Side-chain changes in a minibinder against steroid delta-isomerase

The target is steroid delta-isomerase from Paenibacillus.

Target sequence: MPQEQVIKAAMQQYIDRFNMDNAEQLLSMFAENATVEDPVGKTPLSGKAAIEAFYRQVMNGNTRIKLDGPIRGSHGDSGAMCLSIETKTEEKHLLIHVIEVMTFNELGQIASMKAYWGPSDME

Starting binder: MMTPKELFNKLIKVADKKGFSNREIFELFYFYIWASVDLQLKYGKDSEELDKALKSILKKLIEFIENQ

Predicted starting complex, target first:
């Protein structure tokens, strides 16, 4: 189980790598059998191939993640963060307010990610 | 010839012109993402088949919206 500071650093690195639009560096953070549930309530993506397909579409050059306060740790293998995810086009500024919860394996890789947002969290 | 990224940007532009709300545009975005995941698992990343399939879906969505 990674220490709390390792978890917080990894979650910040996830944000930084997403915002650099470098999908391969972002994907390297995930365990081979990781899951991504985004949003919570939809069928989870399982395994790196599915997760790669997802992130290749959301990392589109126009989408950025902003951290909305300090990353929260836990007494276990998990961390949570409040995010604003913005997509800007010439015509639209799209914004989703999201809470992401991640768990980590013993190698410090992301084992699961759950993104909490619903229809009322979109602007 | 437009790339999938350029066609996606056109989809957003057309939806905006037709008066779609931000929620409705996010729903189009998530429909496209889920279709893209399925197609990439089927055809493989960076394949010509994936590129053609993504373009086809986006063109059909744009056409559907323009006819509303």
């Amino acid at each position: 189980m990674p220490q709390e500071q390792v978890i917080k650093a990894a979650m910040q690195q996830y944000i930084d790598r997403f915002n650099m639009d470098n999908a391969e560096q972002l994907l390297s953070m995930f365990a081979e059998n990781a899951t991504v549930e985004d949003p919570v309530g939809k069928t989870p993506l399982s395994g790196k191939a599915a997760i790669e397909a997802f992130y290749r579409q959301v990392m589109n050059g126009n989408t950025r993640i902003k951290l909305d306060g300090p990353i929260r740790g836990s007494h276990g293998d998990s961390g949570a963060m409040c995010l604003s995810i913005e997509t800007k086009t010439e015509e639209k500024h799209l914004l989703i307010h999201v809470i992401e919860v991640m768990t980590f394996n013993e190698l410090g890789q992301i084992a699961s990610m759950k993104a909490y947002w619903g229809p009322s969290d979109m602007e | 010839m437009m790339t999938p990224k350029e066609l996606f940007n056109k989809l957003i532009k057309v939806a905006d012109k037709k008066g779609f709300s931000n929620r409705e545009i996010f729903e189009l975005f998530y429909f496209y993402i889920w279709a893209s995941v399925d197609l990439q698992l089927k055809y493989g990343k960076d394949s010509e088949e994936l590129d053609k399939a993504l373009k086809s879906i986006l063109k059909k969505l744009i056409e559907f919206i323009e006819n509303q």

All structures and binding effects described here are computed, not measured.

What does F to M at position 20 do? In the starting binder, our first parent, this loop residue only grazes target K92.

Result: Predicted binding is unchanged. M20 makes a backbone hydrogen bond to target K92, but the parent stays.

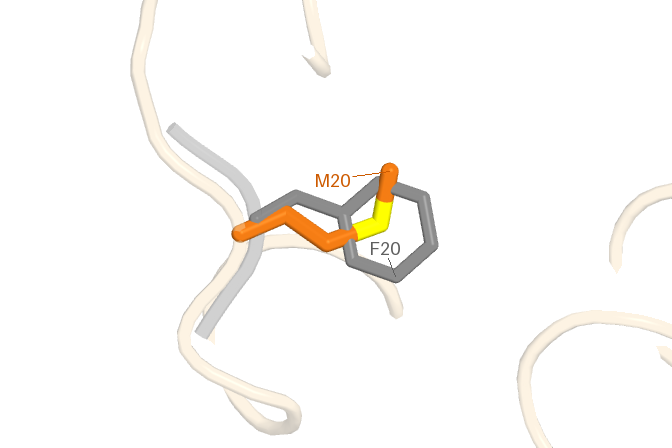
F to M at position 20, with the old side chain gray and the new one orange; target residues, blue in other close-ups, are too distant to appear. In every panel, a dashed line is a polar contact in that particular model; a bond that most other predictions lack is treated as absent in the text.

What about F to L at position 26 with F to I at position 29? On the binder's second helix, F26 lies against target L94, L95, I96 and M122, while F29 brushes target N60.

Result: Predicted binding is improved, and this design becomes the parent. L26 keeps target L94, I96 and M122, and I29 skims L94. Binder I12 and E27 now reach target T89 and M122, respectively. Smaller hydrophobic side chains may let the binder settle closer, though neither mutation can be credited alone.

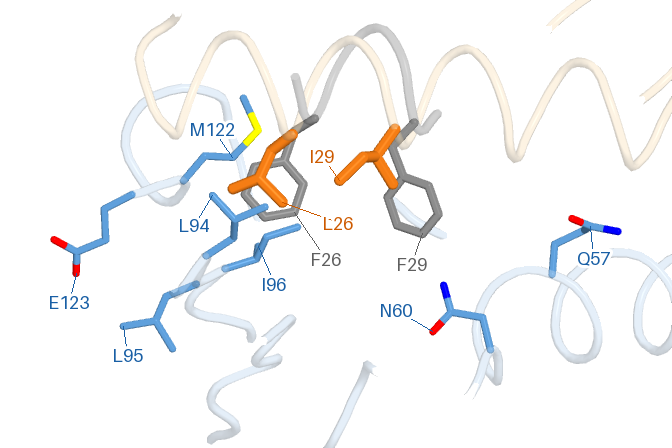
F to L at position 26 and F to I at position 29, with target N60, L94, I96 and M122.

How do Y to F at position 30 and L to Y at position 54 fare? Binder Y30 rests on target I96 and W117, and L54, in the third helix, just reaches target Q57.

Result: The pair is predicted to be harmless, but is not kept. F30 holds the same contacts, suggesting the hydroxyl is dispensable, and Y54 hydrogen bonds to target Q57.

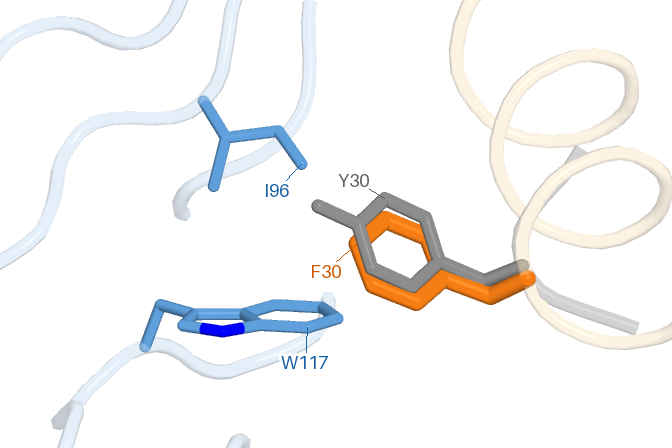
Y to F at position 30, with target I96 and W117.

Does D to P at position 16 matter? This first-helix aspartate forms a salt bridge with target K92.

Result: Predicted binding is unchanged, so the parent stays. Proline still touches target K92 without the salt bridge, and binder K13 loses its packing against target E91. These charged contacts may contribute little.

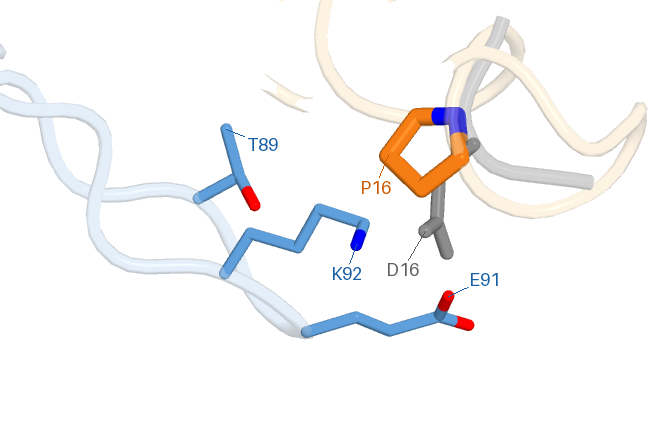
D to P at position 16, with target T89, E91 and K92.

What happens with Q to D at position 40? This second-helix glutamine sits against target A53.

Result: Predicted binding is greatly reduced, and the mutation is dropped. No reliable bound structure emerges. Aspartate is shorter, charged and less comfortable in a helix, so it may be a poor neighbor for a nonpolar alanine.

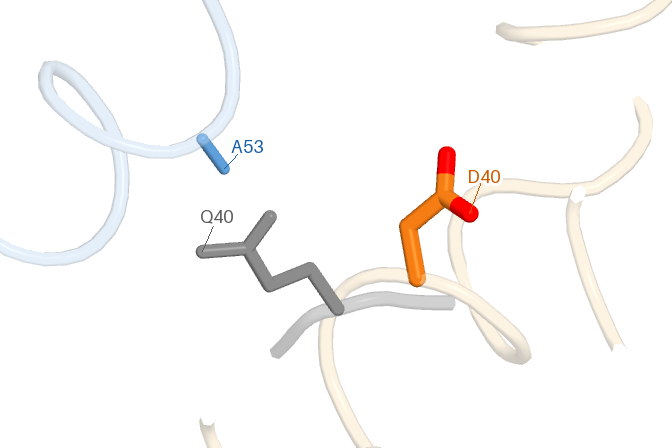
Q to D at position 40, overlaid on the parent's pose beside target A53.

And S to G at position 36? This second-helix serine leans on target Q57.

Result: The mutation is predicted to be helpful and joins the parent. Glycine hardly contacts target Q57. Although glycine usually destabilizes helices, removing the side chain may relieve crowding here.

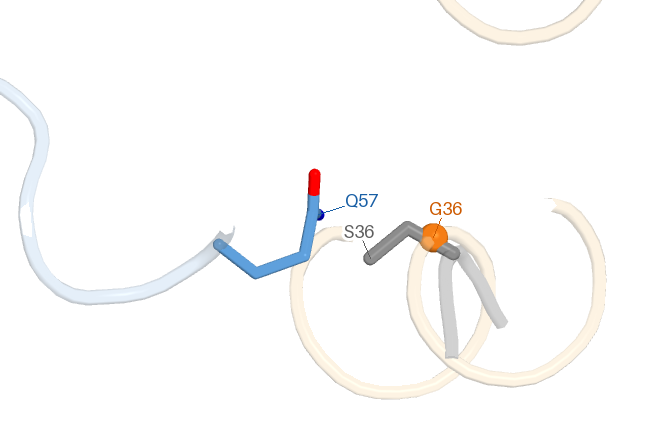
S to G at position 36, with target Q57.

How does Q to D at position 40 fare in this new parent? Binder Q40 still meets target A53.

Result: Again it is predicted to be very harmful and is discarded, with no trustworthy placement on the target. The extra room at position 36 apparently does nothing to accommodate aspartate.

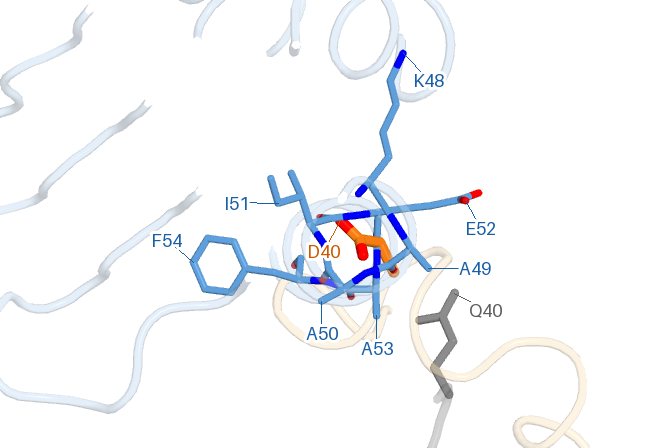
Q to D at position 40, overlaid on the parent's pose beside target K48 through F54.

What does N to H at position 9 change? This first-helix asparagine lightly touches target N62 and T89.

Result: Predicted binding is unchanged, and N9 stays. Histidine sits more firmly on target T89 and binder K13 gains a salt bridge to target E91, while binder L41 loses target A50. The changes may offset each other.

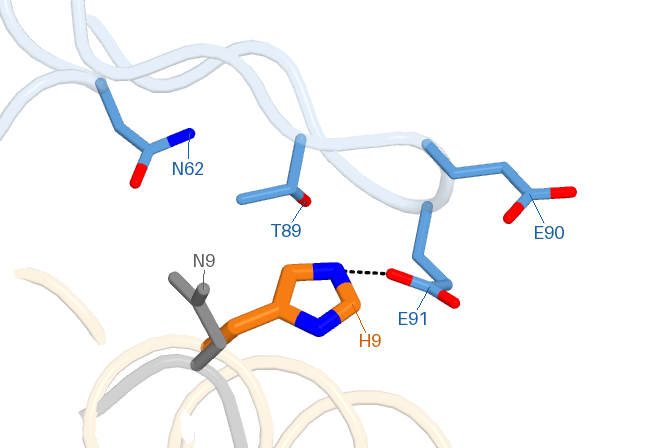
N to H at position 9, with target N62, T89, E90 and E91.

What about I to M at position 25 with E to I at position 27? In the second helix, I25 contacts target K92 and L94, and E27 contacts target M122.

Result: Predicted binding is reduced, so neither is kept. Both replacements retain those partners, and binder K13 even gains a salt bridge to target E91. The contacts do not explain the loss.

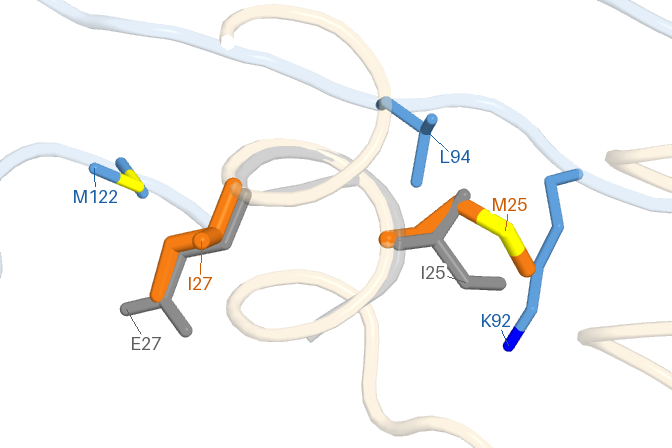
I to M at position 25 and E to I at position 27, with target K92, L94 and M122.

Does K to R at position 13 make a difference? This first-helix lysine lies against target E91.

Result: The swap is predicted to be harmless and is not adopted. Arginine adds a salt bridge to target E91, while binder L41 loses target A50. Competition from water may limit that bridge's value.

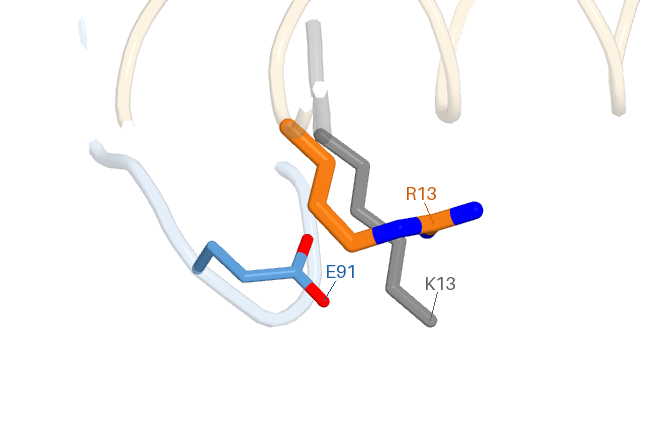
K to R at position 13, with target E91.

What follows from I to D at position 25 with Y to I at position 30? Binder I25 touches target K92 and L94, and Y30 currently touches target P39 and W117.

Result: Predicted binding is sharply reduced, with no dependable model of the complex, and the parent stays. A charge against hydrophobic target L94 could be costly, but this design cannot separate the mutations.

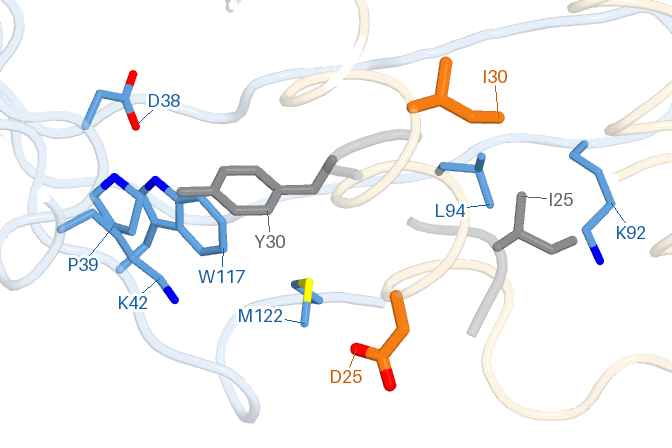
I to D at position 25 and Y to I at position 30, overlaid on the parent's pose near target P39, K92, L94 and W117.

What does Y to I at position 30 do alone, replacing the ring beside target P39 and W117?

Result: Predicted binding is unchanged, and Y30 stays. Isoleucine keeps target W117, although binder R23 loses target P119 and binder L41 loses target A50. This points to aspartate at position 25 as the previous design's main problem.

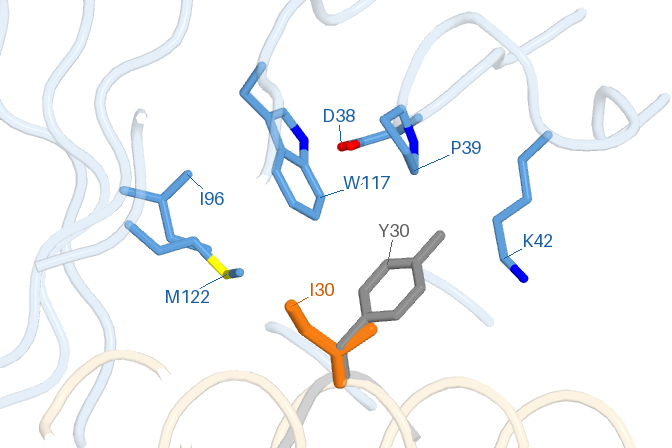
Y to I at position 30, with target P39, I96 and W117.

How about F to R at position 8 with W to Y at position 34? First-helix F8 grazes target N60 and N62, while second-helix W34 rests on target K42 and L45.

Result: Together they are predicted to be helpful, and both enter the parent. R8 contacts target N60 and hydrogen bonds to the backbone of Q57. Y34 keeps target K42 and L45, adds F54 and hydrogen bonds to the backbone of D38. Binder K5 and I12 also gain target N60 and L94, respectively. The new hydrogen bonds plausibly contribute, but each mutation's share is unknown.

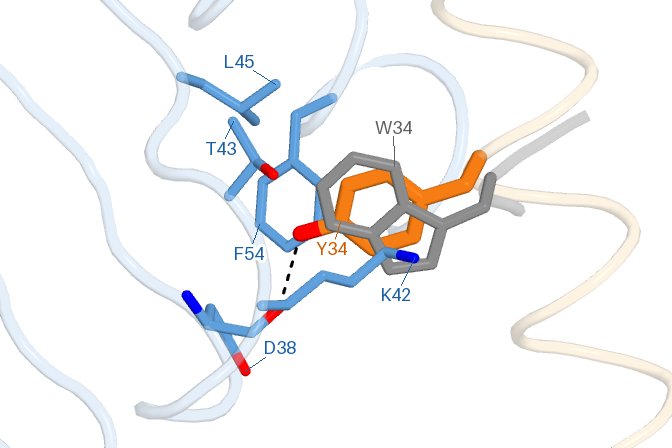
W to Y at position 34, with target D38, K42, L45 and F54.

What comes of I to P at position 25 with L to F at position 54? Binder I25 sits on target L94, and L54 brushes target Q57.

Result: The pair is predicted to be very harmful and is dropped, with no convincing bound arrangement. Proline may distort the second helix, though its effect is not isolated.

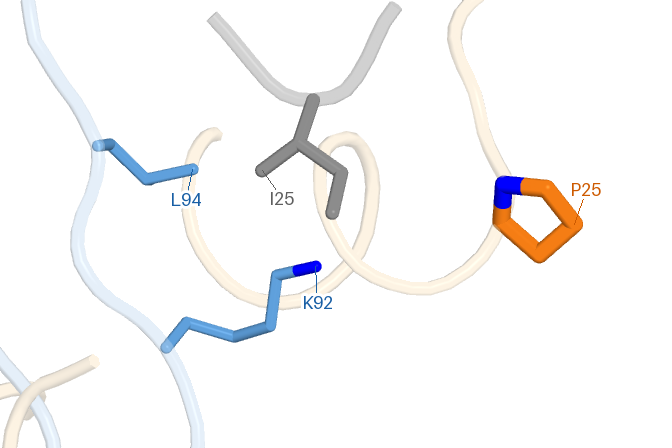
I to P at position 25, overlaid on the parent's pose beside target K92 and L94.

Does Y to L at position 30 matter? In this parent, the tyrosine touches target I96 and W117.

Result: Predicted binding is unchanged, and the parent stands. Leucine keeps only target W117. As with phenylalanine and isoleucine, hydrophobic contact there seems sufficient.

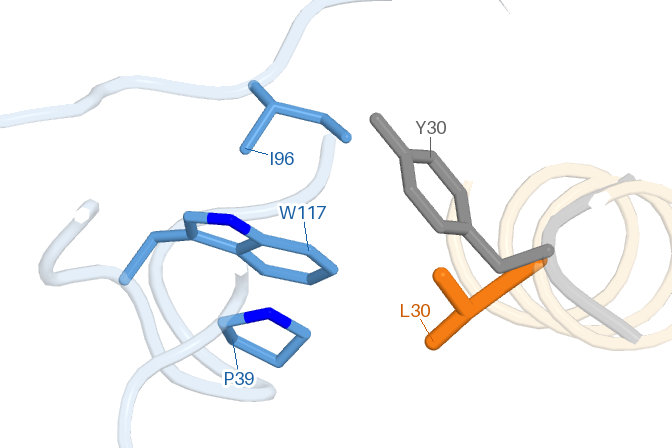
Y to L at position 30, with target P39, I96 and W117.

And L to V at position 26? The leucine nestles against target L94, I96 and M122.

Result: Valine is predicted to be harmless but is not carried forward. It reaches the same residues, so this patch apparently accepts a smaller hydrophobic group.

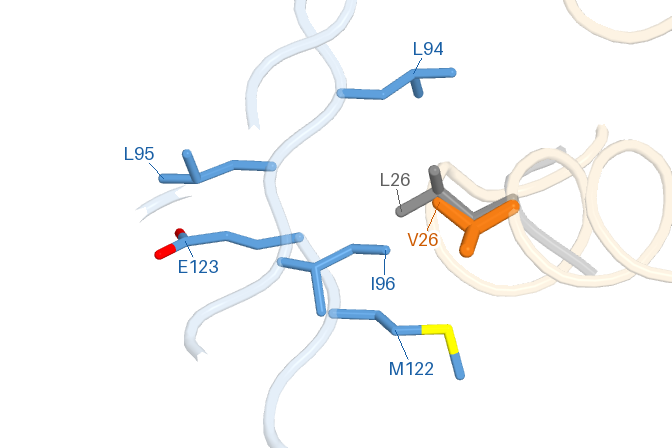
L to V at position 26, with target L94, I96 and M122.

What about R to E at position 23 with Y to W at position 34? Second-helix R23 touches target P119 and M122. Y34 meets target K42, L45 and F54 and bonds to the backbone of D38.

Result: Predicted binding is reduced, and the parent stays. E23 keeps arginine's partners, but W34 loses target K42 and the hydrogen bond, and binder R8 slips off target N60. Either the charge reversal or the lost tyrosine could be responsible.

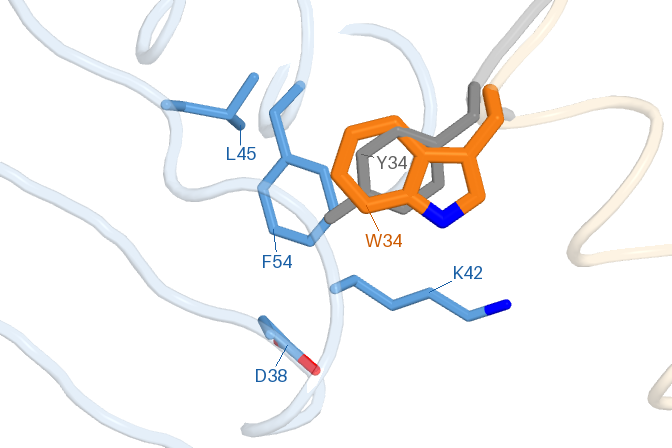
Y to W at position 34, with target D38, K42, L45 and F54.

How does R to F at position 23 fare, replacing the arginine beside target P119 and M122?

Result: It is predicted to be harmful and is not kept. Phenylalanine holds both partners, but other contacts shift. Binder N22 and Y30 gain hydrogen bonds and L26 reaches target W117, while binder R8 loses target N60, and binder I12 and L26 lose target L94. The rigid ring may nudge the binder away from that hydrophobic patch.

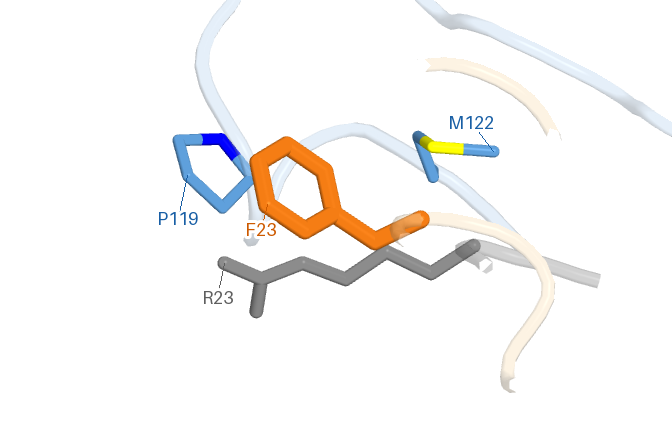
R to F at position 23, with target P119 and M122.

What do R to N at position 8 and D to W at position 46 do? Binder R8 engages target N60 and the backbone of Q57, while D46, in a binder loop, forms a salt bridge with target R56.

Result: Predicted binding is reduced, and both are dropped. N8 only skims target N60 and N62, and W46 finds no stable partner. Binder K45 loses its salt bridge to target E52, though it also escapes the like charge of R56. New hydrogen bonds from binder Q40 to target A53 and Q57 apparently cannot compensate, and neither mutation can be blamed alone.

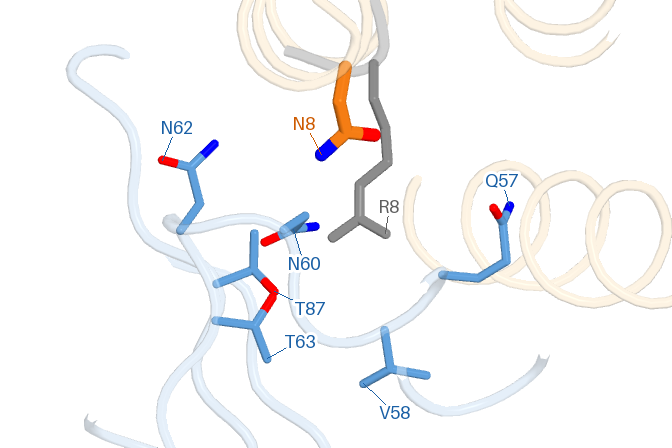
R to N at position 8, with target Q57, N60 and N62.

The best design overall combines F to R at position 8, F to L at position 26, F to I at position 29, W to Y at position 34 and S to G at position 36. Its predicted binding is greatly improved over the start, and its interface is modelled with confidence.

Final binder: MMTPKELRNKLIKVADKKGFSNREILELIYFYIYAGVDLQLKYGKDSEELDKALKSILKKLIEFIENQ

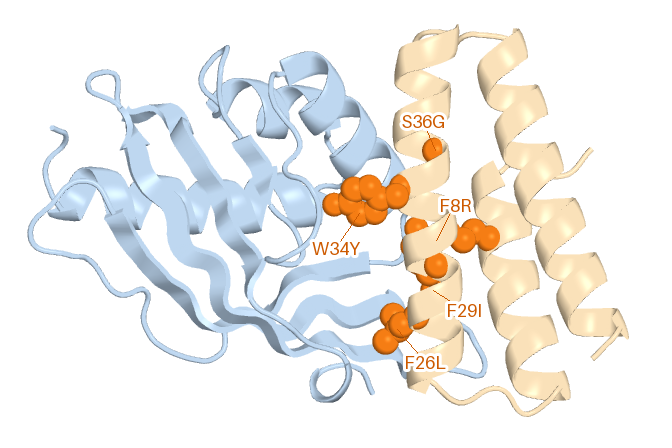
The final complex, with the target pale blue, the binder pale orange and side chains that differ from the start as orange spheres.

For this target, the predictions favor a largely hydrophobic second helix. Binder positions 25 and 26 cover the target patch around L94, with isoleucine favored at 25 and leucine or valine at 26. Position 30 accepts aromatic or aliphatic side chains against target W117. Binder I33 and V37 meet the target helix around F54, though neither is varied, and glycine beats serine at 36, beside target Q57.

Around that core, the predictions favor arginine at 8 together with tyrosine at 34, both reaching the target backbone, along with arginine at 23 and glutamine at 40. Salt bridges from positions 13 and 16 appear to matter little. The choices to avoid are aspartate at 40, phenylalanine at 23 and, judging from paired mutations, aspartate or proline at 25.